Side-chain recognition between a minibinder and a HicB-like antitoxin domain

The target is a protein from Thalassoglobus annotated as containing a HicB-like antitoxin domain, a family associated with bacterial toxin-antitoxin systems.

Target sequence: MQDLPIHSDDQSVPVYDCHVLIGKLDDGTLTGIVSNLPEITATASSERDLLRKISTDFKTRIVKYAEANEEIPWQEKQKPGPGQQQRWIPVHL

Starting binder, 63 residues: QNPNVRYYTKKQYKLLSEIVYMYLYFASDDDFDDFQEIFELLKKDGSEEALKEAKKKVKKILQ

The target's site includes a strand from Val13 to His19, a helix bearing Glu47, Arg48, Leu51 and Arg52, and a stretch from Arg87 to His92, with Asn36, Trp74 and Lys77 in neighbouring loops. The binder meets it with a short strand and two helices.

All structures and binding outcomes here are computed, and none is measured. Each variant is built on the parent, the best design so far, and carries several binder mutations at once, so explanations of its outcome are inferences.

1. Following p.Asn4Leu, p.Tyr8Phe, p.Leu24Phe and p.Lys43Arg, the binder is predicted to bind less tightly than the parent. Leucine, in the binder's opening loop, keeps the backbone pairing with target Asp17 but cannot replace asparagine's hydrogen bond to target Asn36. Phe24 spreads further over the target helix but loses a backbone bond to its Arg52. Either loss may contribute.

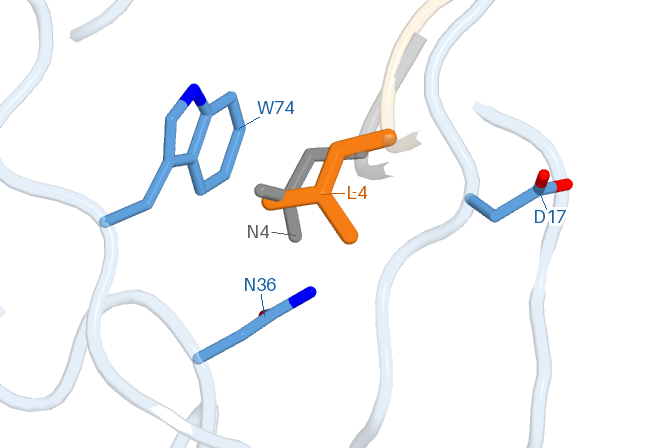
The p.Asn4Leu site beside target Asp17, Asn36 and Trp74, with the old side chain gray, the new one orange and target residues blue. These views use one predicted model apiece and draw its polar contacts as dashes; the text goes by what most predictions agree on, which may be fewer bonds.

2. The p.Asn4Leu, p.Phe39Val, p.Lys43Ser variant binds far worse in the model. The bond to target Asn36 is again missing. In the binder's second helix, Val39 touches target Trp88 and Pro90, but Ser43 no longer reaches Trp88. Shorter side chains may cover this broad ring less well.

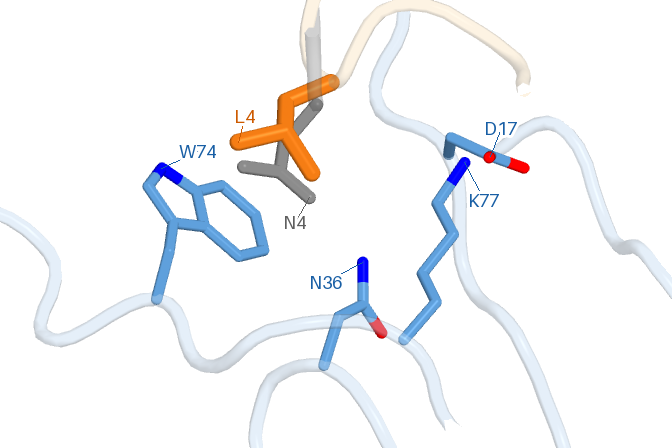
The p.Asn4Leu site with target Asp17, Asn36, Trp74 and Lys77.

3. The p.Lys11Arg, p.Leu24Val, p.Phe32Ile, p.Gln36Asp variant keeps roughly the parent's predicted affinity and is set aside. Ile32 adds target Leu51 and Arg87 to its neighbours, and Asp36 forms a salt bridge with that arginine, while the smaller Val24 leaves Leu51. Gains and losses may cancel.

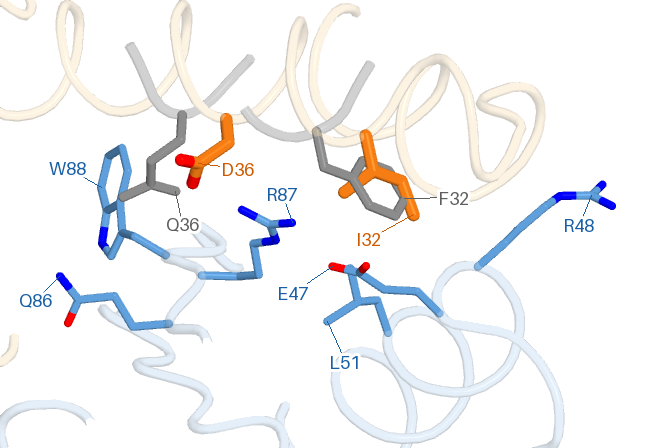
The p.Phe32Ile and p.Gln36Asp sites with target Glu47, Arg48, Leu51 and Arg87.

4. Introduced into the parent, p.Arg6Glu, p.Lys11Leu, p.Tyr23Arg and p.Lys43Ile produce a large predicted loss in binding. Arg6, on the binder's strand, lies against target Trp88 and forms a salt bridge with target Asp17. Glutamate loses both interactions and brings a negative charge toward an acid. Arg23 also trades contact with target Leu51 for a place near the like-charged target Arg87.

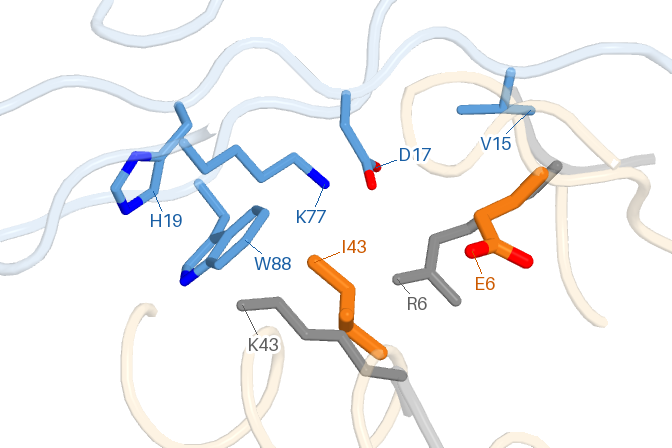
The p.Arg6Glu and p.Lys43Ile sites with target Val15, Asp17, Lys77 and Trp88.

5. Relative to the parent, p.Tyr23Lys, p.Phe39Arg and p.Lys43Arg make a much poorer predicted binder. Lys23 gives up target Leu51, Arg39 only grazes target Trp88, and Arg43 remains a positive charge beside target Lys77. Replacing aromatic rings with cations probably suits neither the nonpolar patches nor their basic surroundings.

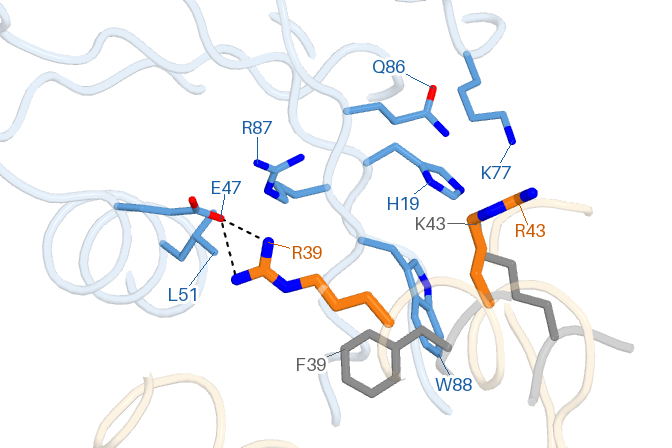
The p.Lys43Arg and p.Phe39Arg sites with target Lys77, Arg87 and Trp88.

6. Once p.Tyr13Met, p.Tyr25Leu and p.Ala27Phe are introduced, the modelled interaction persists essentially unaltered, and the parent stays. In the binder's first helix, Met13 still lies against target Val13 and His92, and binder Ser17 supplies a hydrogen bond to His92 as tyrosine's disappears. Leu25 retains contact with target Arg52. Neither tyrosine appears indispensable.

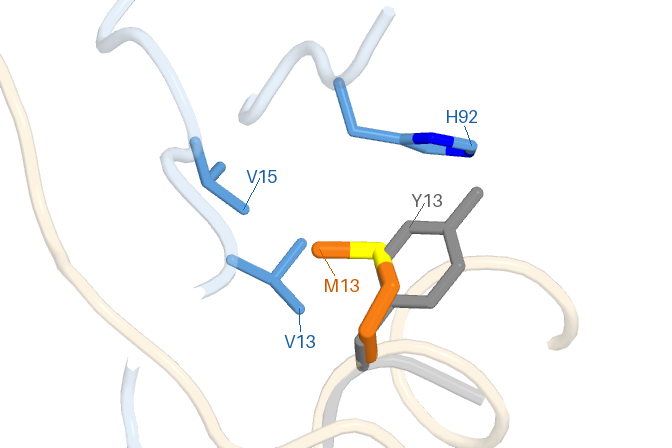
The p.Tyr13Met site with target Val13, Val15 and His92.

7. Following p.Tyr7Asn, p.Tyr8Leu, p.Lys11Asn and p.Phe32Tyr, the binder is expected to bind about as tightly as the parent, which is retained. Asn7 largely withdraws from target Pro14, but Leu8 preserves the backbone bond to target Val13 and the contact with target Val15. Strand pairing uses main-chain atoms, which may explain the tolerance. Tyr32 stays against target Glu47 and Arg48.

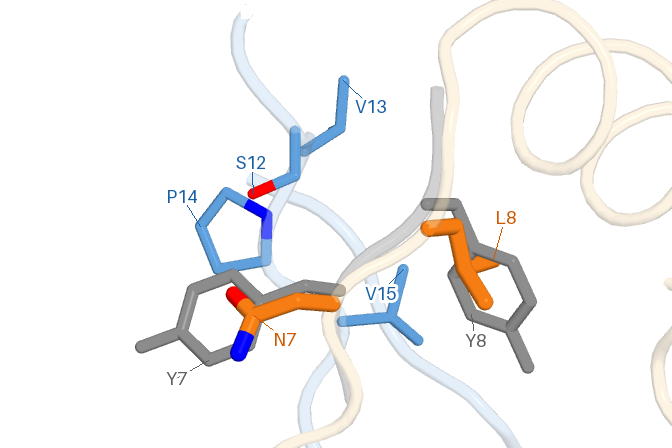
The p.Tyr8Leu and p.Tyr7Asn sites along target Ser12, Val13, Pro14 and Val15.

8. The p.Asn2Trp, p.Tyr8Asn, p.Phe26Glu variant is predicted to bind about as well and is not carried forward. Asn8 extends the backbone pairing to target Ser12, and Trp2 gains a backbone bond to target Lys77. These may offset the lost salt bridge between binder Arg6 and target Asp17, which is evidently not essential in every context.

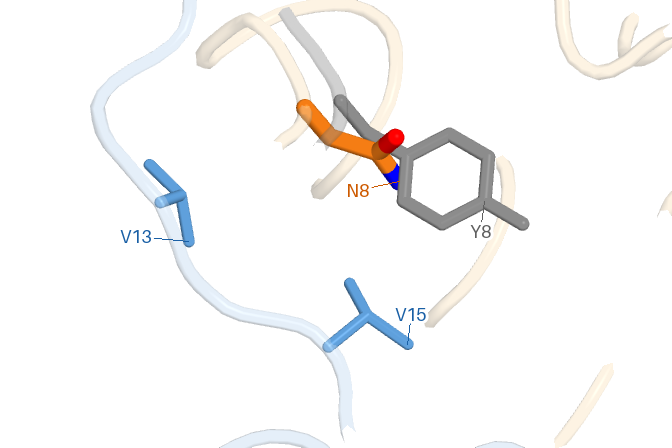
The p.Tyr8Asn site with target Val13 and Val15.

9. The p.Gln1Asn, p.Met22Glu, p.Phe32Tyr variant loses much of its predicted affinity. The binder shifts, taking residue 32 from target Glu47 and Arg48 to target Asp17 and Trp88, and hydrogen bonds to target His92 and Arg52 break. Since variant 7 tolerates Tyr32, a charge at position 22 may instead unsettle the binder's own helix packing. The contacts cannot establish this, as position 22 has no steady target partner.

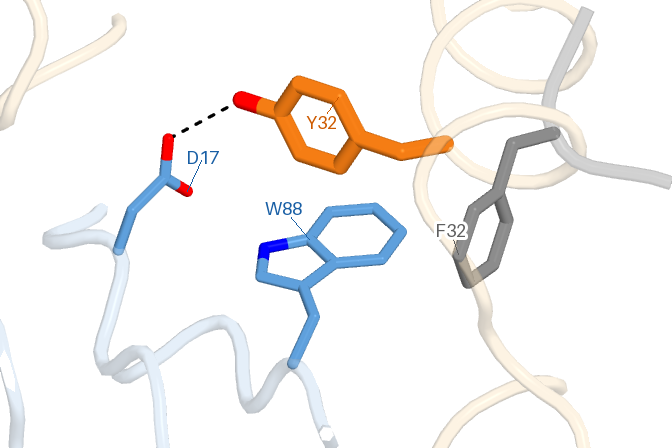
The p.Phe32Tyr site with target Asp17 and Trp88, the old binder laid onto the new pose.

10. Introduced together, p.Pro3Ser, p.Asn4Met and p.Leu16Ile produce a loss in computed binding. Methionine touches target Asn36 without hydrogen bonding to it, as leucine does in variant 1. Ile16, branched close to the helix backbone, keeps target Val15 but loses target Pro90. Both changes plausibly loosen the fit.

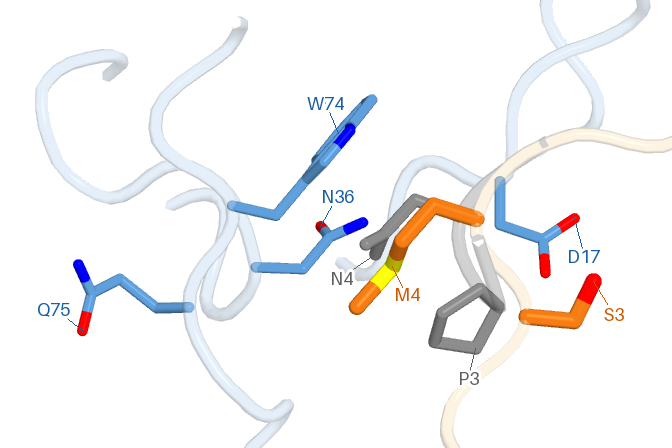
The p.Asn4Met and p.Pro3Ser sites with target Asp17, Asn36 and Trp74.

11. Relative to the parent, p.Arg6Glu, p.Tyr13Arg and p.Leu24Ala make a poorer predicted binder. Glu6 again forfeits the side-chain contacts with target Asp17 and Trp88, and Ala24 is too short to reach target Leu51. Arg13 keeps tyrosine's contacts and adds a bond to the backbone of target Leu93, apparently without compensating.

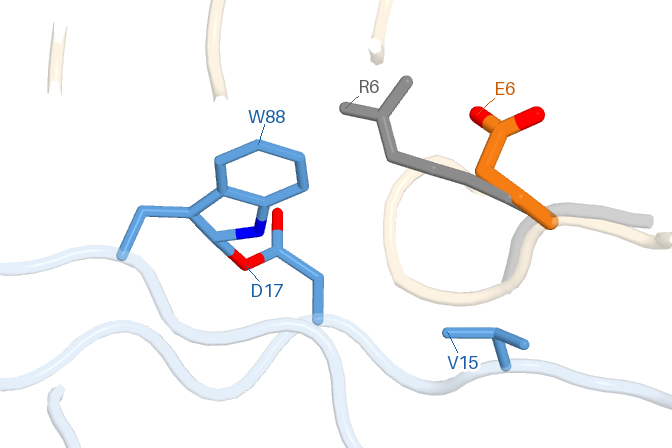
The p.Arg6Glu site with target Val15, Asp17 and Trp88.

12. Once p.Asn2Gln, p.Tyr25Pro, p.Ala27Asn and p.Gln36Ala are introduced, the modelled interaction weakens sharply. Position 25 loses its backbone bonds to target Arg48 and Arg52, and binder Leu24 leaves target Leu51. Proline restricts the backbone and lacks an amide hydrogen, so it may distort the end of the first helix.

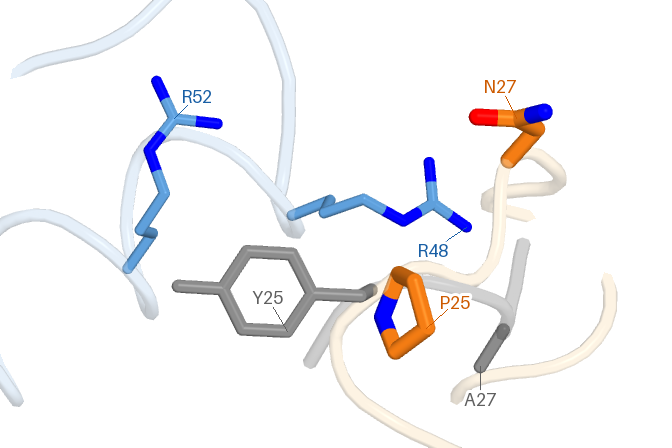
The p.Tyr25Pro and p.Ala27Asn sites with target Arg48 and Arg52.

13. Following p.Lys11Arg, p.Leu16Gln, p.Leu24Ile and p.Phe39His, the binder is predicted to bind far less tightly. Gln16 loses target Val15, and Ile24 loses target Leu51, although variant 3 tolerates the latter loss. His39 touches target Trp88 and Pro90. The likelier cost is placing polar groups at positions 16 and 39 against a largely nonpolar surface.

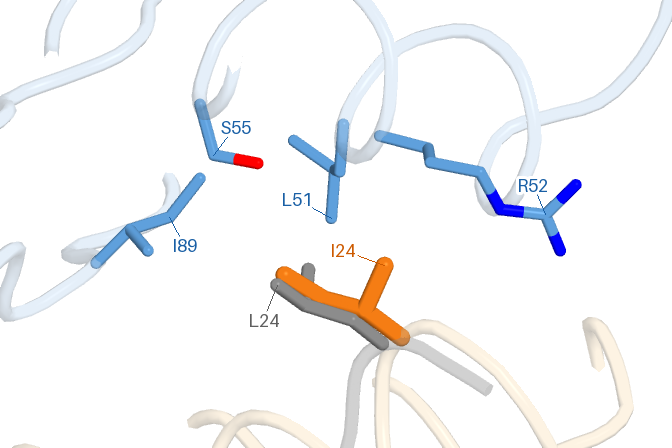
The p.Leu24Ile site with target Leu51, Arg52, Ser55 and Ile89.

14. The p.Tyr13His, p.Phe39Met, p.Lys43Glu variant is predicted to bind better and becomes the parent. Glu43 replaces a like-charge encounter with a salt bridge to target Lys77 while still touching target Trp88. Flexible Met39 spans target Trp88 and Pro90, and His13 preserves the hydrogen bond to target His92. Charge reversal is an attractive explanation, but it is not tested alone.

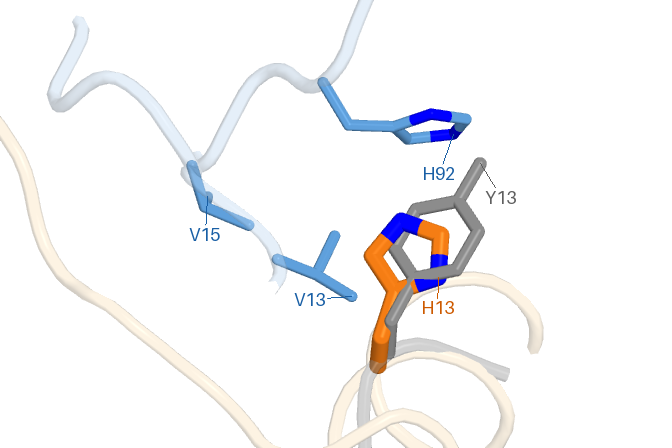
The p.Tyr13His site with target Val13, Val15 and His92.

15. The p.Lys10Pro, p.Tyr23Phe, p.Tyr25Val, p.Met39Ser variant loses much of the new parent's predicted affinity. Phe23 retains target Leu51, but Ser39 loses target Pro90 and scarcely reaches target Trp88. Val25 makes backbone bonds to target Arg48 and Arg52 yet no longer lies against the latter. Lost nonpolar cover is a plausible cause.

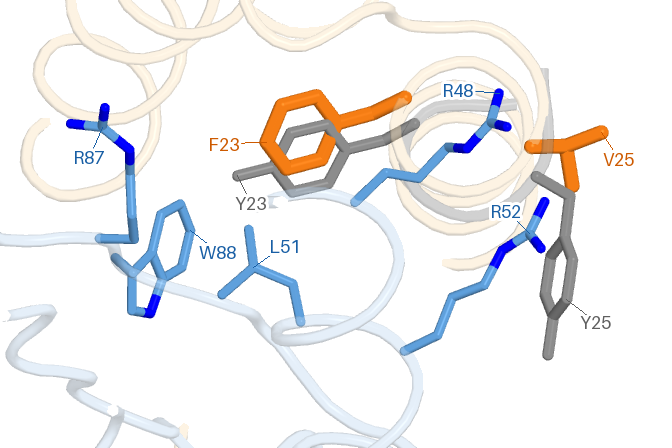
The p.Tyr23Phe and p.Tyr25Val sites with target Arg48, Leu51 and Arg52.

16. Introduced into the parent, p.Tyr8Gly, p.Leu24His and p.Glu43Lys produce a large loss in computed binding. Lys43 turns the salt bridge with target Lys77 back into a like-charge pair, consistent with a preference for an acid here. However, Gly8 also loses target Val15 and may loosen the strand, while His24 loses the backbone bond to target Arg52.

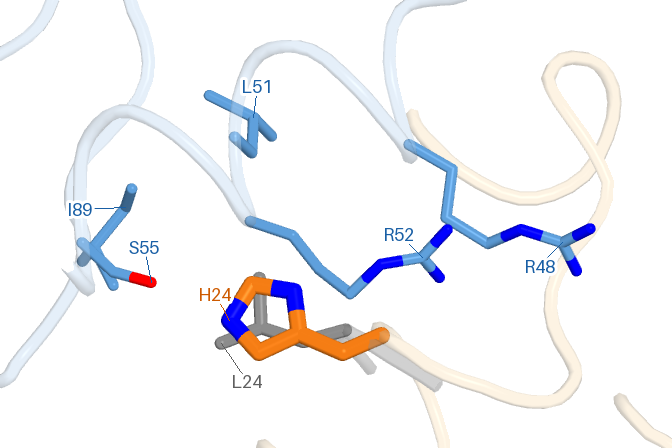
The p.Leu24His site with target Arg48, Leu51, Arg52 and Ser55.

17. Relative to the parent, p.Asn4Ile, p.Tyr7His, p.Phe26Glu and p.Leu42Ile make a poorer predicted binder. Isoleucine is another nonpolar replacement unable to hydrogen bond with target Asn36, strengthening the case for asparagine. His7 trades target Pro14 for a bond to target Ser12. Ile42 keeps target Trp88, but binder Met39 slips from target Pro90.

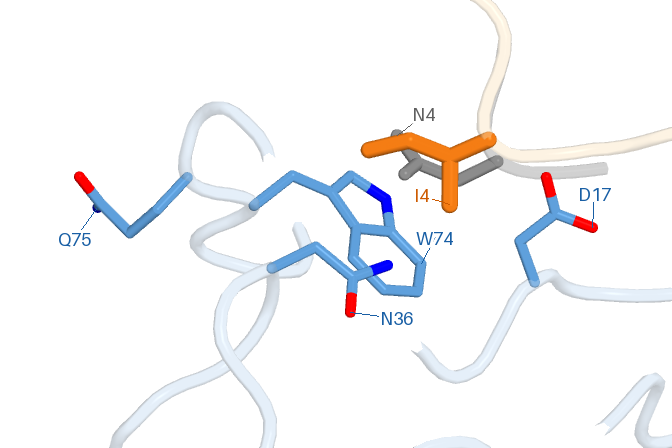
The p.Asn4Ile site with target Asp17, Asn36 and Trp74.

18. Once p.Val5Phe, p.Thr9Ser and p.Ser17Thr are introduced, the modelled interaction weakens. Val5, on the binder's strand, sits against target Pro14 and Tyr16, whereas phenylalanine touches only Tyr16. Binder Arg6 also leaves target Trp88. The other two positions make only glancing contacts, so the ring may be too bulky here.

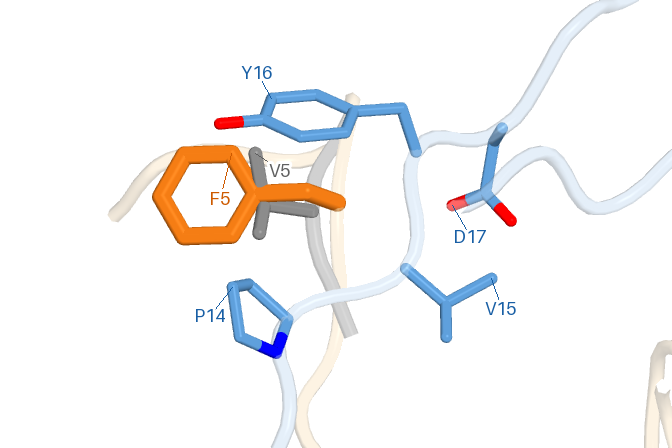
The p.Val5Phe site with target Pro14, Val15, Tyr16 and Asp17.

19. Following p.Val5Ile, p.Tyr23Met, p.Phe32Met and p.Asp33Gln, the binder is predicted to bind more tightly, and this variant is kept. Ile5 retains target Pro14 and Tyr16, adding a little bulk with the branching that suits a strand. Met32 keeps target Glu47 and Arg48, but both methionines give up target Leu51, and Gln33 only brushes target Arg87. The contacts do not readily explain the gain.

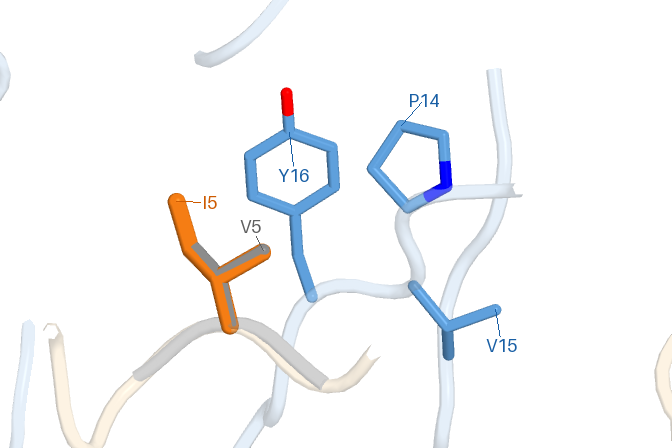
The p.Val5Ile site with target Pro14, Val15 and Tyr16.

Variant 19 is the best design overall, with a confidently modelled interface and far better predicted binding than the starting binder. It carries p.Tyr13His, p.Phe39Met and p.Lys43Glu together with p.Val5Ile, p.Tyr23Met, p.Phe32Met and p.Asp33Gln.

Final binder: QNPNIRYYTKKQHKLLSEIVYMMLYFASDDDMQDFQEIMELLEKDGSEEALKEAKKKVKKILQ

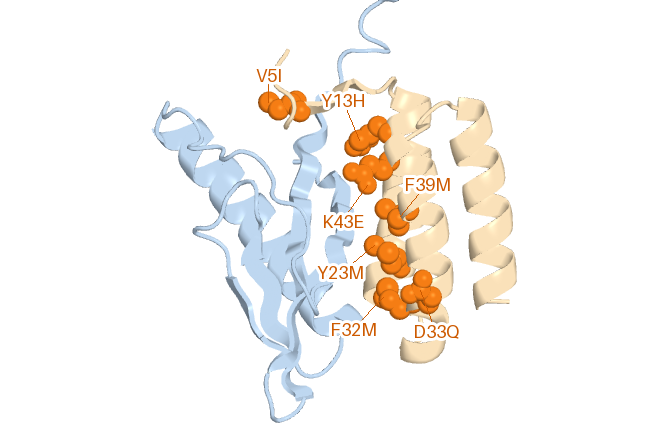
The final complex, with the target pale blue, the binder pale orange and side chains that differ from the start as orange spheres.

The predictions favor a binder that pairs its backbone with target Val13, Val15 and Asp17. Along that segment they favor asparagine at position 4 for target Asn36, a branched aliphatic residue at 5 for target Pro14 and Tyr16, and arginine at 6 for target Asp17 and Trp88. Binder positions 7 and 8 are more permissive.

In the binder's helices, they favor nonpolar Leu16, Val20 and Met39 around target Pro90, with His13 bonding to target His92. Binder Leu24, Tyr25 and Met32 cover the target helix, and binder Glu43 complements target Lys77 beside Trp88.

With the caution that no mutation is tested alone, the predictions disfavor nonpolar residues at binder position 4, an acid at 6, glycine at 8 and proline at 25. They also weigh against polar residues at 16 and 39, and positive charges at 23 and 43, where the target already presents its own.